Following mutations in a minibinder against a Photobacterium orphan protein

The surface that this binder covers is mostly helical, with a few loop residues, and it mixes charged, polar and hydrophobic side chains. It belongs to an orphan protein from Photobacterium, and the sequence here may be just one domain of that protein.

Target sequence: MDKQQAIYQIMSFGPERDSAFSIYLNAEPSADNAPFIVTKPLLIKVLNKYLTHEIDDDDLEQWANLINFRDDIDGDAIEDWLYALGNQEMMGNNGNKKANIERMLALLNHQ

Starting binder, a helical minibinder of 85 residues: MAEEREERRKLRREIRKLRREINELRAEVFEKGSKKQKKLFKKIVRKFIKLYELARKVKNPEEKDKLRLKIAKAKLKELKKALKQ

The predicted pose of the binder on its target:
């Protein structure tokens, strides 16, 4: 599995995520490699995994942190959504995190 | 059963509190902080992403949340120490 495939497994919560995470973290940083682009379809996939309970709100927050704090992952295409996901506690919907995610998904699917 | 659900809800509430404290610290560092403080914040967060990934593998939900709480506590402590707050 190459680095791009490893990042995709990590970012999609794919079946090979554990081995992909080892490959990615042990890979040497390279300033000349093009970043992995996080797309709106990929975000939709991740939000659906949250709603089906494959991942939880902790997983989703750490997913957003990975994008925000890794130079080789580019989240510009989903910036508005990424901000909301990284600050869910500040969004102020006690017990309504599922409802916030459902609203985000509805907006994404209508674009 | 009722006691276990309440204990897990207490764990989840404490985790949320620690996340809020970390997010408030993030906001302060990236609005007012020095370039050095921003770099230290990023370095520490990257370190703890690996630990959260290990916690994700834990199958028992209560044990997973206990581990997440320990990680969040350690993360906040390390951030405060590194940022001189």

On the target, the site includes an acidic run from E54 to D59, followed by E61, Q62, N65, L66, F69 and R70. It also takes in target R17, D18, F21 and L25, and a later stretch around G86, E89 and N94. All structures and binding verdicts here are computed, and no experiment backs them. Each mutant is made from the best design so far, called the current lead, and is compared with it. The first lead is the starting binder, which has no reliable predicted placement on the target.

Mutant 1. Under K32N, the predicted affinity of this binder does not move appreciably. The mutation replaces a lysine in helix 1 with a shorter, neutral amide. The asparagine makes no persistent contact with the target, so it offers no evident anchor. The starting binder remains the current lead.

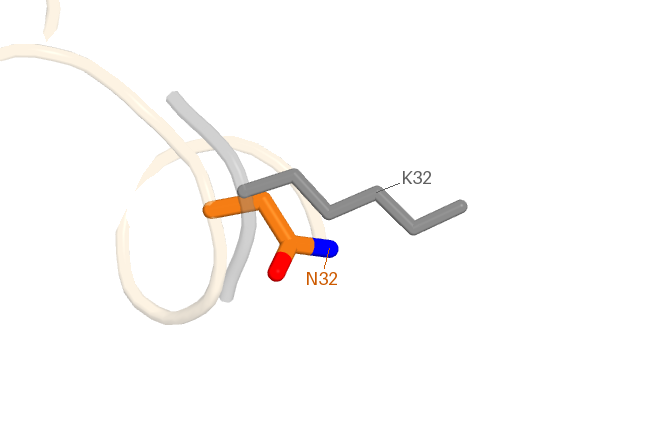
The K32N site has no target residue near enough to draw; in these close-ups the old side chain is gray, the new one orange and target residues blue. Only one of the repeated predictions is pictured each time, with dashes for its possible hydrogen bonds; the description keeps to bonds found in a majority of the models.

Mutant 2. Here's the takeaway for I15K/R26K/K42F: predicted binding deteriorates. Helix 1 trades a hydrophobic side chain for a charge and one basic residue for another, while helix 2 gains an aromatic ring. Neither parent nor mutant docks convincingly, so contacts cannot explain the decline. The mutations are dropped.

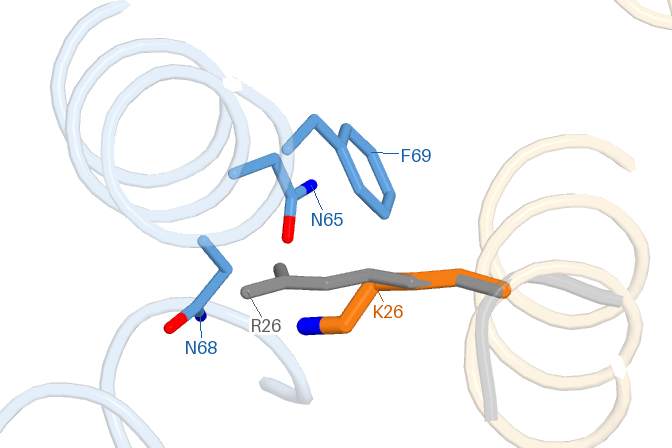
R26K with target N65, N68 and F69, the old binder overlaid on the new pose.

Mutant 3. Checked in silico, R56Y looks like a downgrade. Tyrosine removes a positive charge from helix 2, which might matter against a site with so many acids. That is only a guess, because the placement is uncertain both before and after. The binder keeps R56.

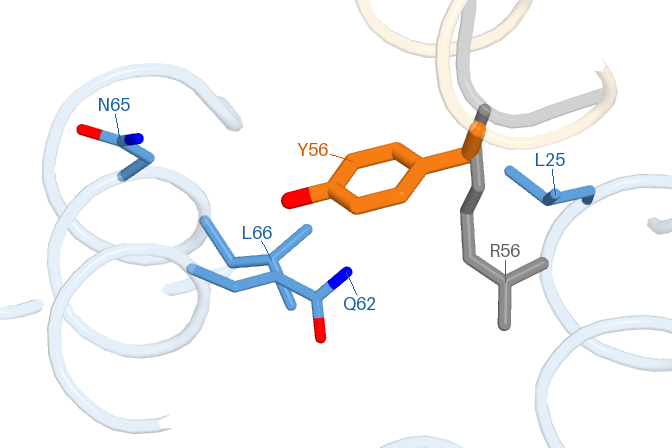
R56Y with target L25, Q62, N65 and L66, the old binder overlaid on the new pose.

Mutant 4. Under E53S, the modelled affinity moves downward. Serine is shorter than glutamate, uncharged and less inclined to form a helix, and any of these could matter in helix 2. With no trustworthy pose to inspect, the cause stays open. The current lead is unchanged.

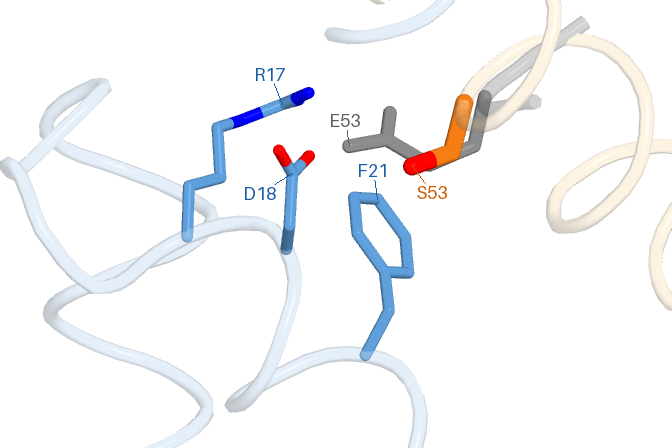
E53S with target R17, D18 and F21.

Mutant 5. The takeaway for R16E/Y52F is that predicted binding improves greatly. The binder now settles into a defined position. In helix 1, E16 forms a salt bridge with target K97, although it also lies near the like charge of target D57. In helix 2, F52 rests against target Q62. Reversing the charge may suit the nearby lysine, and losing the tyrosine hydroxyl may ease burial of the ring, but the two effects cannot be separated. This mutant becomes the current lead.

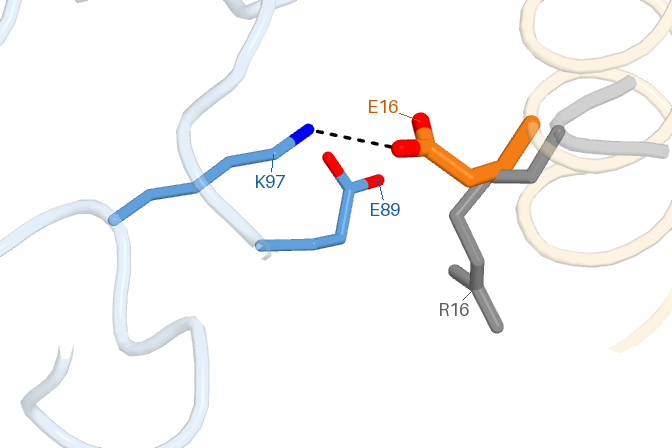
R16E with target E89 and K97.

Mutant 6. Tested in silico, R12L/R19L looks like a major downgrade. In the lead, both helix 1 arginines form salt bridges with target D58, and R19 also lies against target D57 and E61. Leucine cannot pair with a carboxylate, and the mutant loses its defined placement. The acidic patch probably needs a positive partner, though this pair does not say which arginine matters more. Both arginines stay.

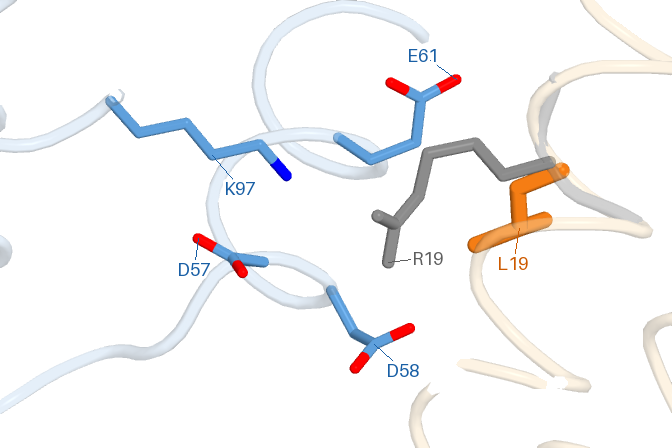
R19L with target D57, D58, E61 and K97, the mutant overlaid on the earlier pose.

Mutant 7. Under R12K, the expected affinity stays about where it was. The lysine keeps the positive charge but no longer holds the salt bridge to target D58. Elsewhere, binder R20 gains a salt bridge with target E89, and binder E16 and D65 lose their like-charge approaches to target D57 and D58. Either these shifts compensate or the R12 bridge contributes little. The current lead keeps R12.

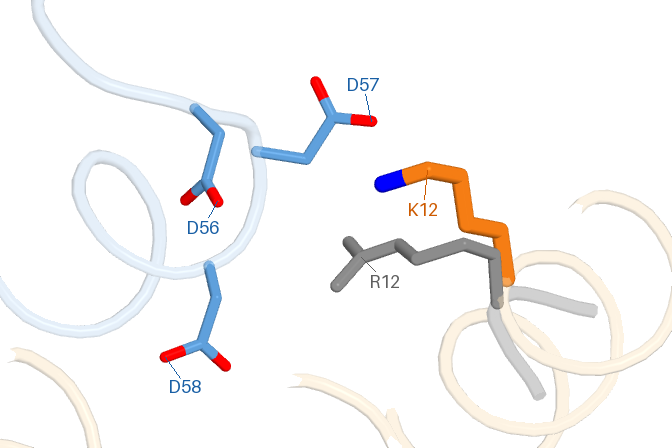
R12K with target D56, D57 and D58.

Mutant 8. For E16K/R46Y/E53L, the takeaway is that computed binding deteriorates sharply. Each original residue has a salt bridge to the target: binder E16 with K97, binder R46 with D71, and binder E53 with R17. Binder R46 also touches target F69 and hydrogen bonds to its backbone. None of the replacements can make the same charge pair, and the pose becomes unreliable. No single mutation can be blamed, and none is kept.

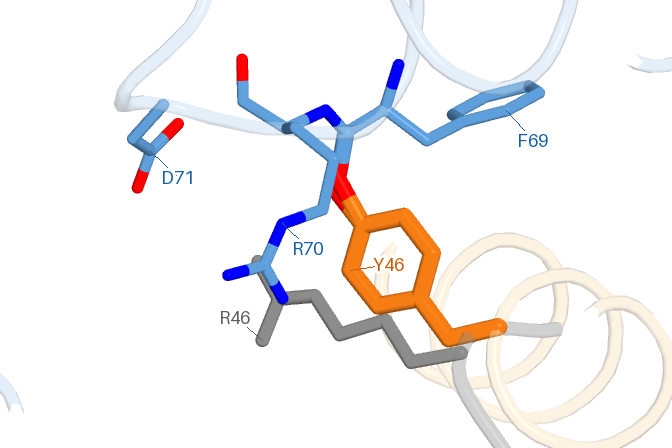
R46Y with target F69, R70 and D71.

Mutant 9. Run in silico, V45A/E53H looks like a large step down. In helix 2, V45 touches target N65 and F69, whereas the smaller alanine reaches only F69. H53 sits against target D18 and F21 but lacks the glutamate's salt bridge to target R17. The bridges from binder R12 to target D58 and from binder R46 to target D71 also disappear, suggesting a disturbance beyond the mutated sites. The current lead stands.

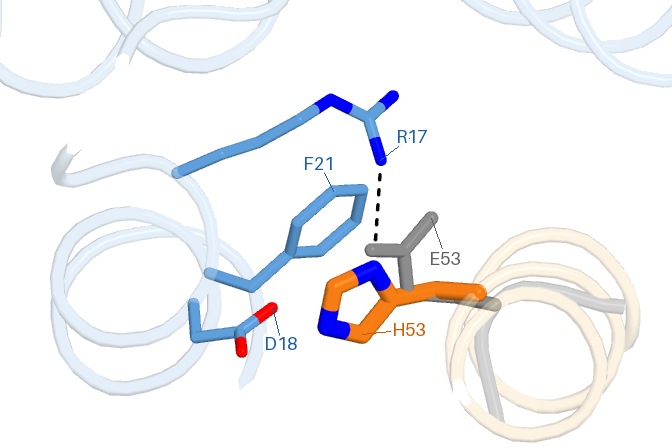
E53H with target R17, D18 and F21.

Mutant 10. Under R26H/F52N/E53Q, the predicted affinity moves far downward. In the lead, binder R26 lies against target N68 and F69, binder F52 against target Q62, and binder E53 pairs with target R17. The mutant shortens the first side chain, swaps the ring for a small amide and neutralizes the acid. Lost contact surface and lost charge pairing could both explain why it no longer docks reliably. It is set aside.

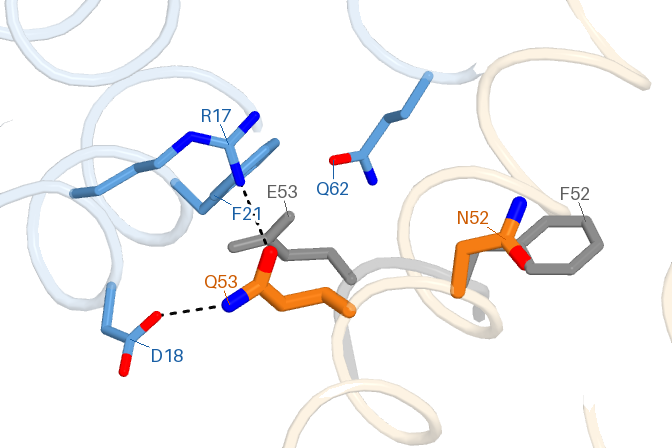
E53Q and F52N with target R17, D18, F21 and Q62.

Mutant 11. Here's the takeaway for N23H: modelled binding improves. The asparagine in helix 1 only grazes target E61. Histidine hydrogen bonds to that glutamate and to the backbone of target G86, and it nestles against target E61, G86 and E89. The larger ring seems to span a gap while still offering a hydrogen-bond donor to an acidic surface. This is a single mutation, so the gain belongs to it, and the mutant becomes the current lead.

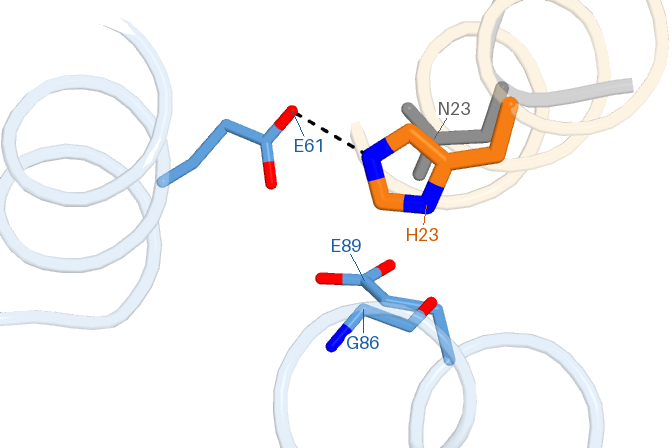
N23H with target E61, G86 and E89.

Mutant 12. Checked in silico, E53Q looks like a severe downgrade. Binder E53 forms a salt bridge with target R17 and touches target F21, while sitting close to the like charge of target D18. Glutamine keeps nearly the same shape without the charge, and the placement becomes uncertain. In this background, the attraction to R17 apparently outweighs any repulsion from D18. The current lead keeps E53.

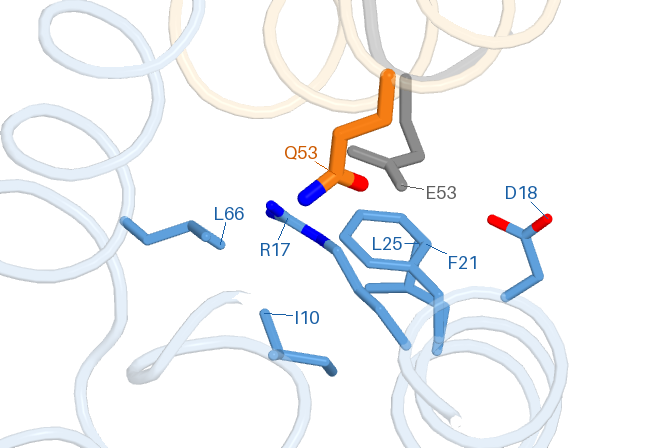
E53Q with target I10, R17, D18, F21, L25 and L66, the mutant overlaid on the earlier pose.

Mutant 13. Under R19E, the computed affinity drops steeply. In the current lead, R19 forms salt bridges with target D58 and E89 and lies against target D57 and E61. Glutamate would put a negative charge among these acids, and the mutant finds no dependable position. Together with mutant 6, this suggests that position 19 needs its positive charge, even with target K97 nearby. R19 stays.

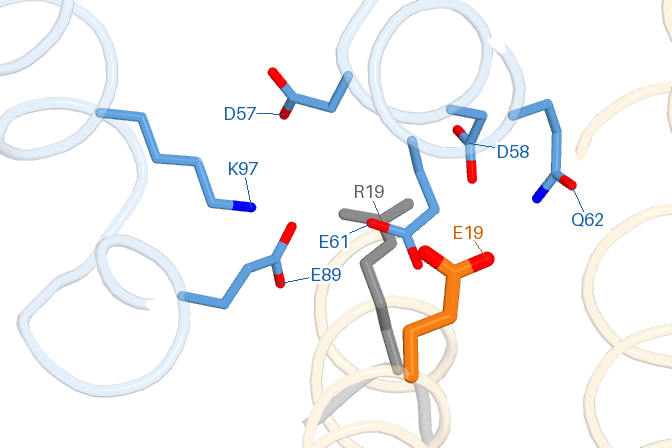
R19E with target D57, D58, E61, Q62, E89 and K97, the mutant overlaid on the earlier pose.

Mutant 14. The takeaway for F52S is that predicted binding deteriorates markedly. Phenylalanine presses against target Q62, which serine only brushes, and binder I49 loses its contact with target N65. Binder K57 gains a salt bridge with target D18, but binder R46 now sits near the like charge of target R70. The ring probably both covers Q62 and helps seat helix 2, which a small polar side chain cannot do. The mutation is dropped.

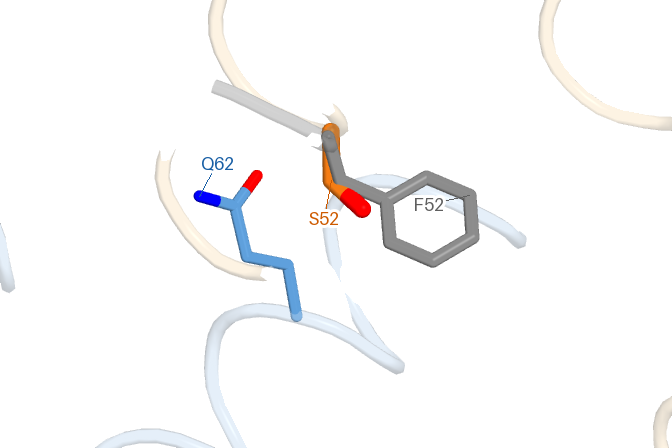
F52S with target Q62.

Mutant 15. Evaluated in silico, K39A/R46L/E53Q looks like an upgrade. All three sites are in helix 2, and position 39 has no lasting target contact before or after. L46 gives up the arginine's salt bridge to target D71 and hydrogen bond to the backbone of target F69, and instead leans on target F69 and R70. Q53 lies against target R17 and F21 and hydrogen bonds to target D18, replacing a like-charge approach. Binder R12 loses its bridge to target D58.

E53Q alone fares badly in mutant 12, so its effect evidently depends on its companions. Leucine may give helix 2 a hydrophobic hold that makes the bridge to target R17 dispensable, but neither R46L nor K39A is tested alone. All three mutations enter the current lead.

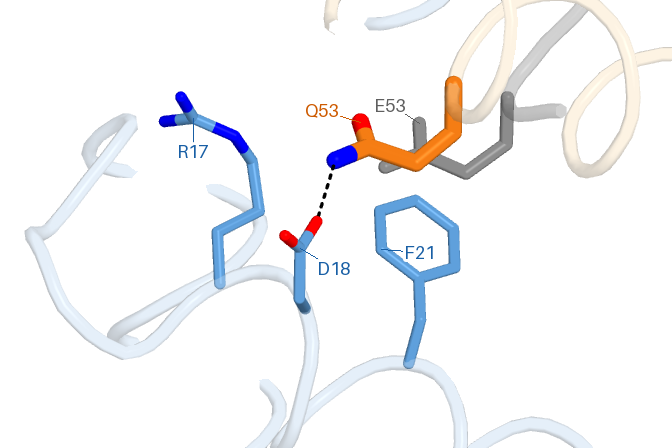
E53Q with target R17, D18 and F21.

Mutant 16. Under E16Q/I49T/K75E, the expected affinity moves far downward. Binder I49 sits among target F21, Q62, N65 and L66, a partly hydrophobic cradle that a smaller, polar threonine should fill less well. Binder E16 hydrogen bonds to target N94 in this lead, and K75 in helix 3 only skims target Q62 and N65. The mutant has no settled pose. I49T is a plausible cause, though the charge changes could contribute. The lead is unchanged.

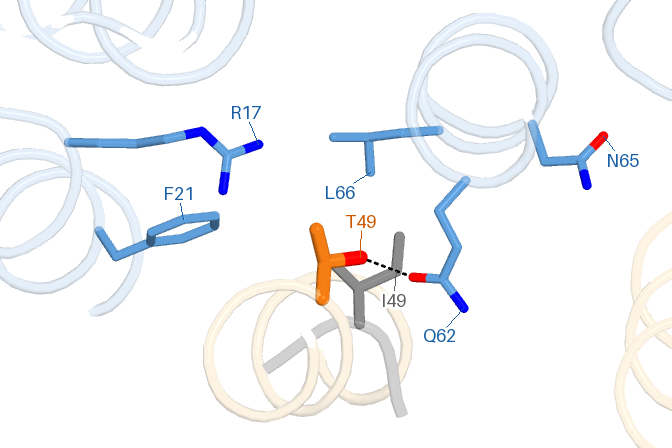
I49T with target R17, F21, Q62, N65 and L66.

Mutant 17. Here's the takeaway for H23E/F30L/V45L: modelled binding deteriorates badly. H23E replaces a hydrogen-bond partner of target E61 with an acid likely to repel it. Binder F30 and V45 both touch target F69, with V45 also reaching target N65, and leucine changes the shape at each position. Docking becomes unreliable, and repulsion, poorer fit or both could be responsible. None of these mutations is carried forward.

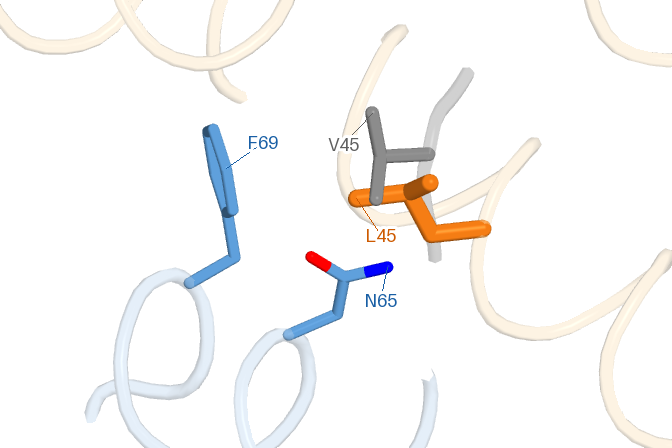
V45L with target N65 and F69.

Mutant 18. Checked in silico, A27H/V45A looks like a downgrade. Position 27 in helix 1 has no consistent target contact as either residue. As in mutant 9, A45 keeps its contact with target F69 but loses target N65. The repeated loss suggests that valine fills this space better, although V45A is never tested alone. The current lead stays.

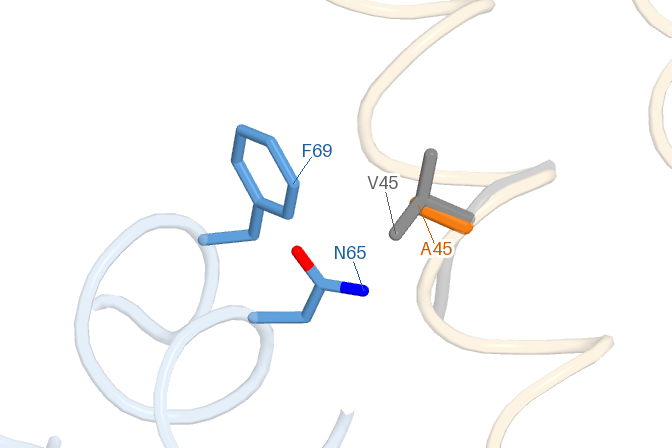
V45A with target N65 and F69.

Mutant 19. Under R19P/E24K/F48Y, the predicted affinity falls a long way. Proline loses the salt bridge from binder R19 to target D58 and the contact with target E61. It also lacks a backbone NH and may distort helix 1. Binder positions 24 and 48 make no regular contact with the target before or after. R19P is the likeliest cause, in line with the other replacements there, though indirect effects of its companions remain possible. The mutant is not kept.

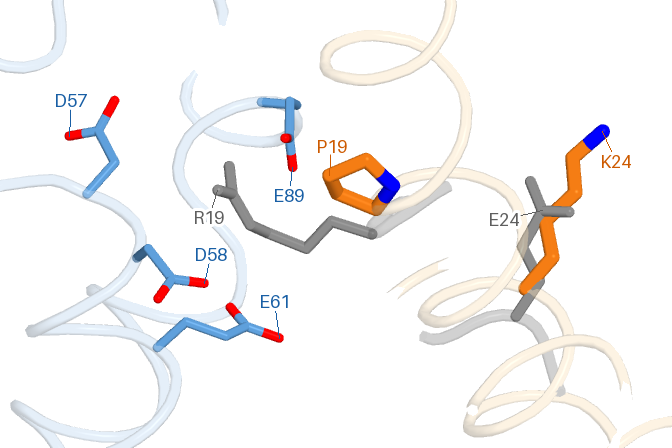
R19P and E24K with target D57, D58, E61 and E89.

The best design overall is mutant 15, which carries R16E/N23H/K39A/R46L/Y52F/E53Q relative to the start. Its predicted binding is far better than the starting binder's, and its interface is modelled with confidence.

Final binder: MAEEREERRKLRREIEKLRREIHELRAEVFEKGSKKQKALFKKIVLKFIKLFQLARKVKNPEEKDKLRLKIAKAKLKELKKALKQ

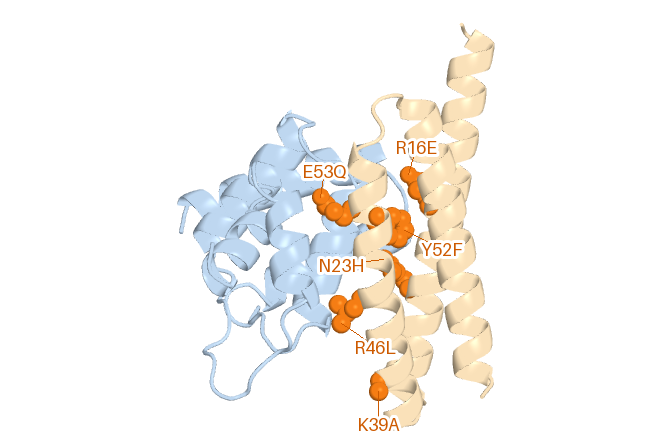
The whole final complex, with the target pale blue, the binder pale orange and side chains that differ from the start as orange spheres.

The predictions favor a binder that meets the target's acidic patch with positive charges and hydrogen-bond donors. Binder R19 pairs with target D58, and H23 hydrogen bonds to target E61. Binder R56 also pairs with target D59, and R68 with target D56, D58 and D59, though R68 is never varied. Binder E16 is an exception on this side: it reaches target N94, and its benefit is seen only together with Y52F.

Beside that patch, the predictions favor well-fitted hydrophobic side chains. Binder F30, F41, V45 and L46 gather around target F69, along with R26 and K42. Binder I49 fills the space by target F21 and L66, and the ring of F52 covers target Q62. Near target R17 and D18, binder K57 pairs with D18, while the best residue at position 53 depends on context: glutamate in the earlier leads, and glutamine when it arrives with K39A/R46L.

The changes to avoid, by these predictions, are reversing or removing the charge at binder position 19 and putting a small polar residue at 52. An acid at 23, a threonine at 49 and a resized side chain at 45 also look unfavorable, though that evidence comes only from combined mutations.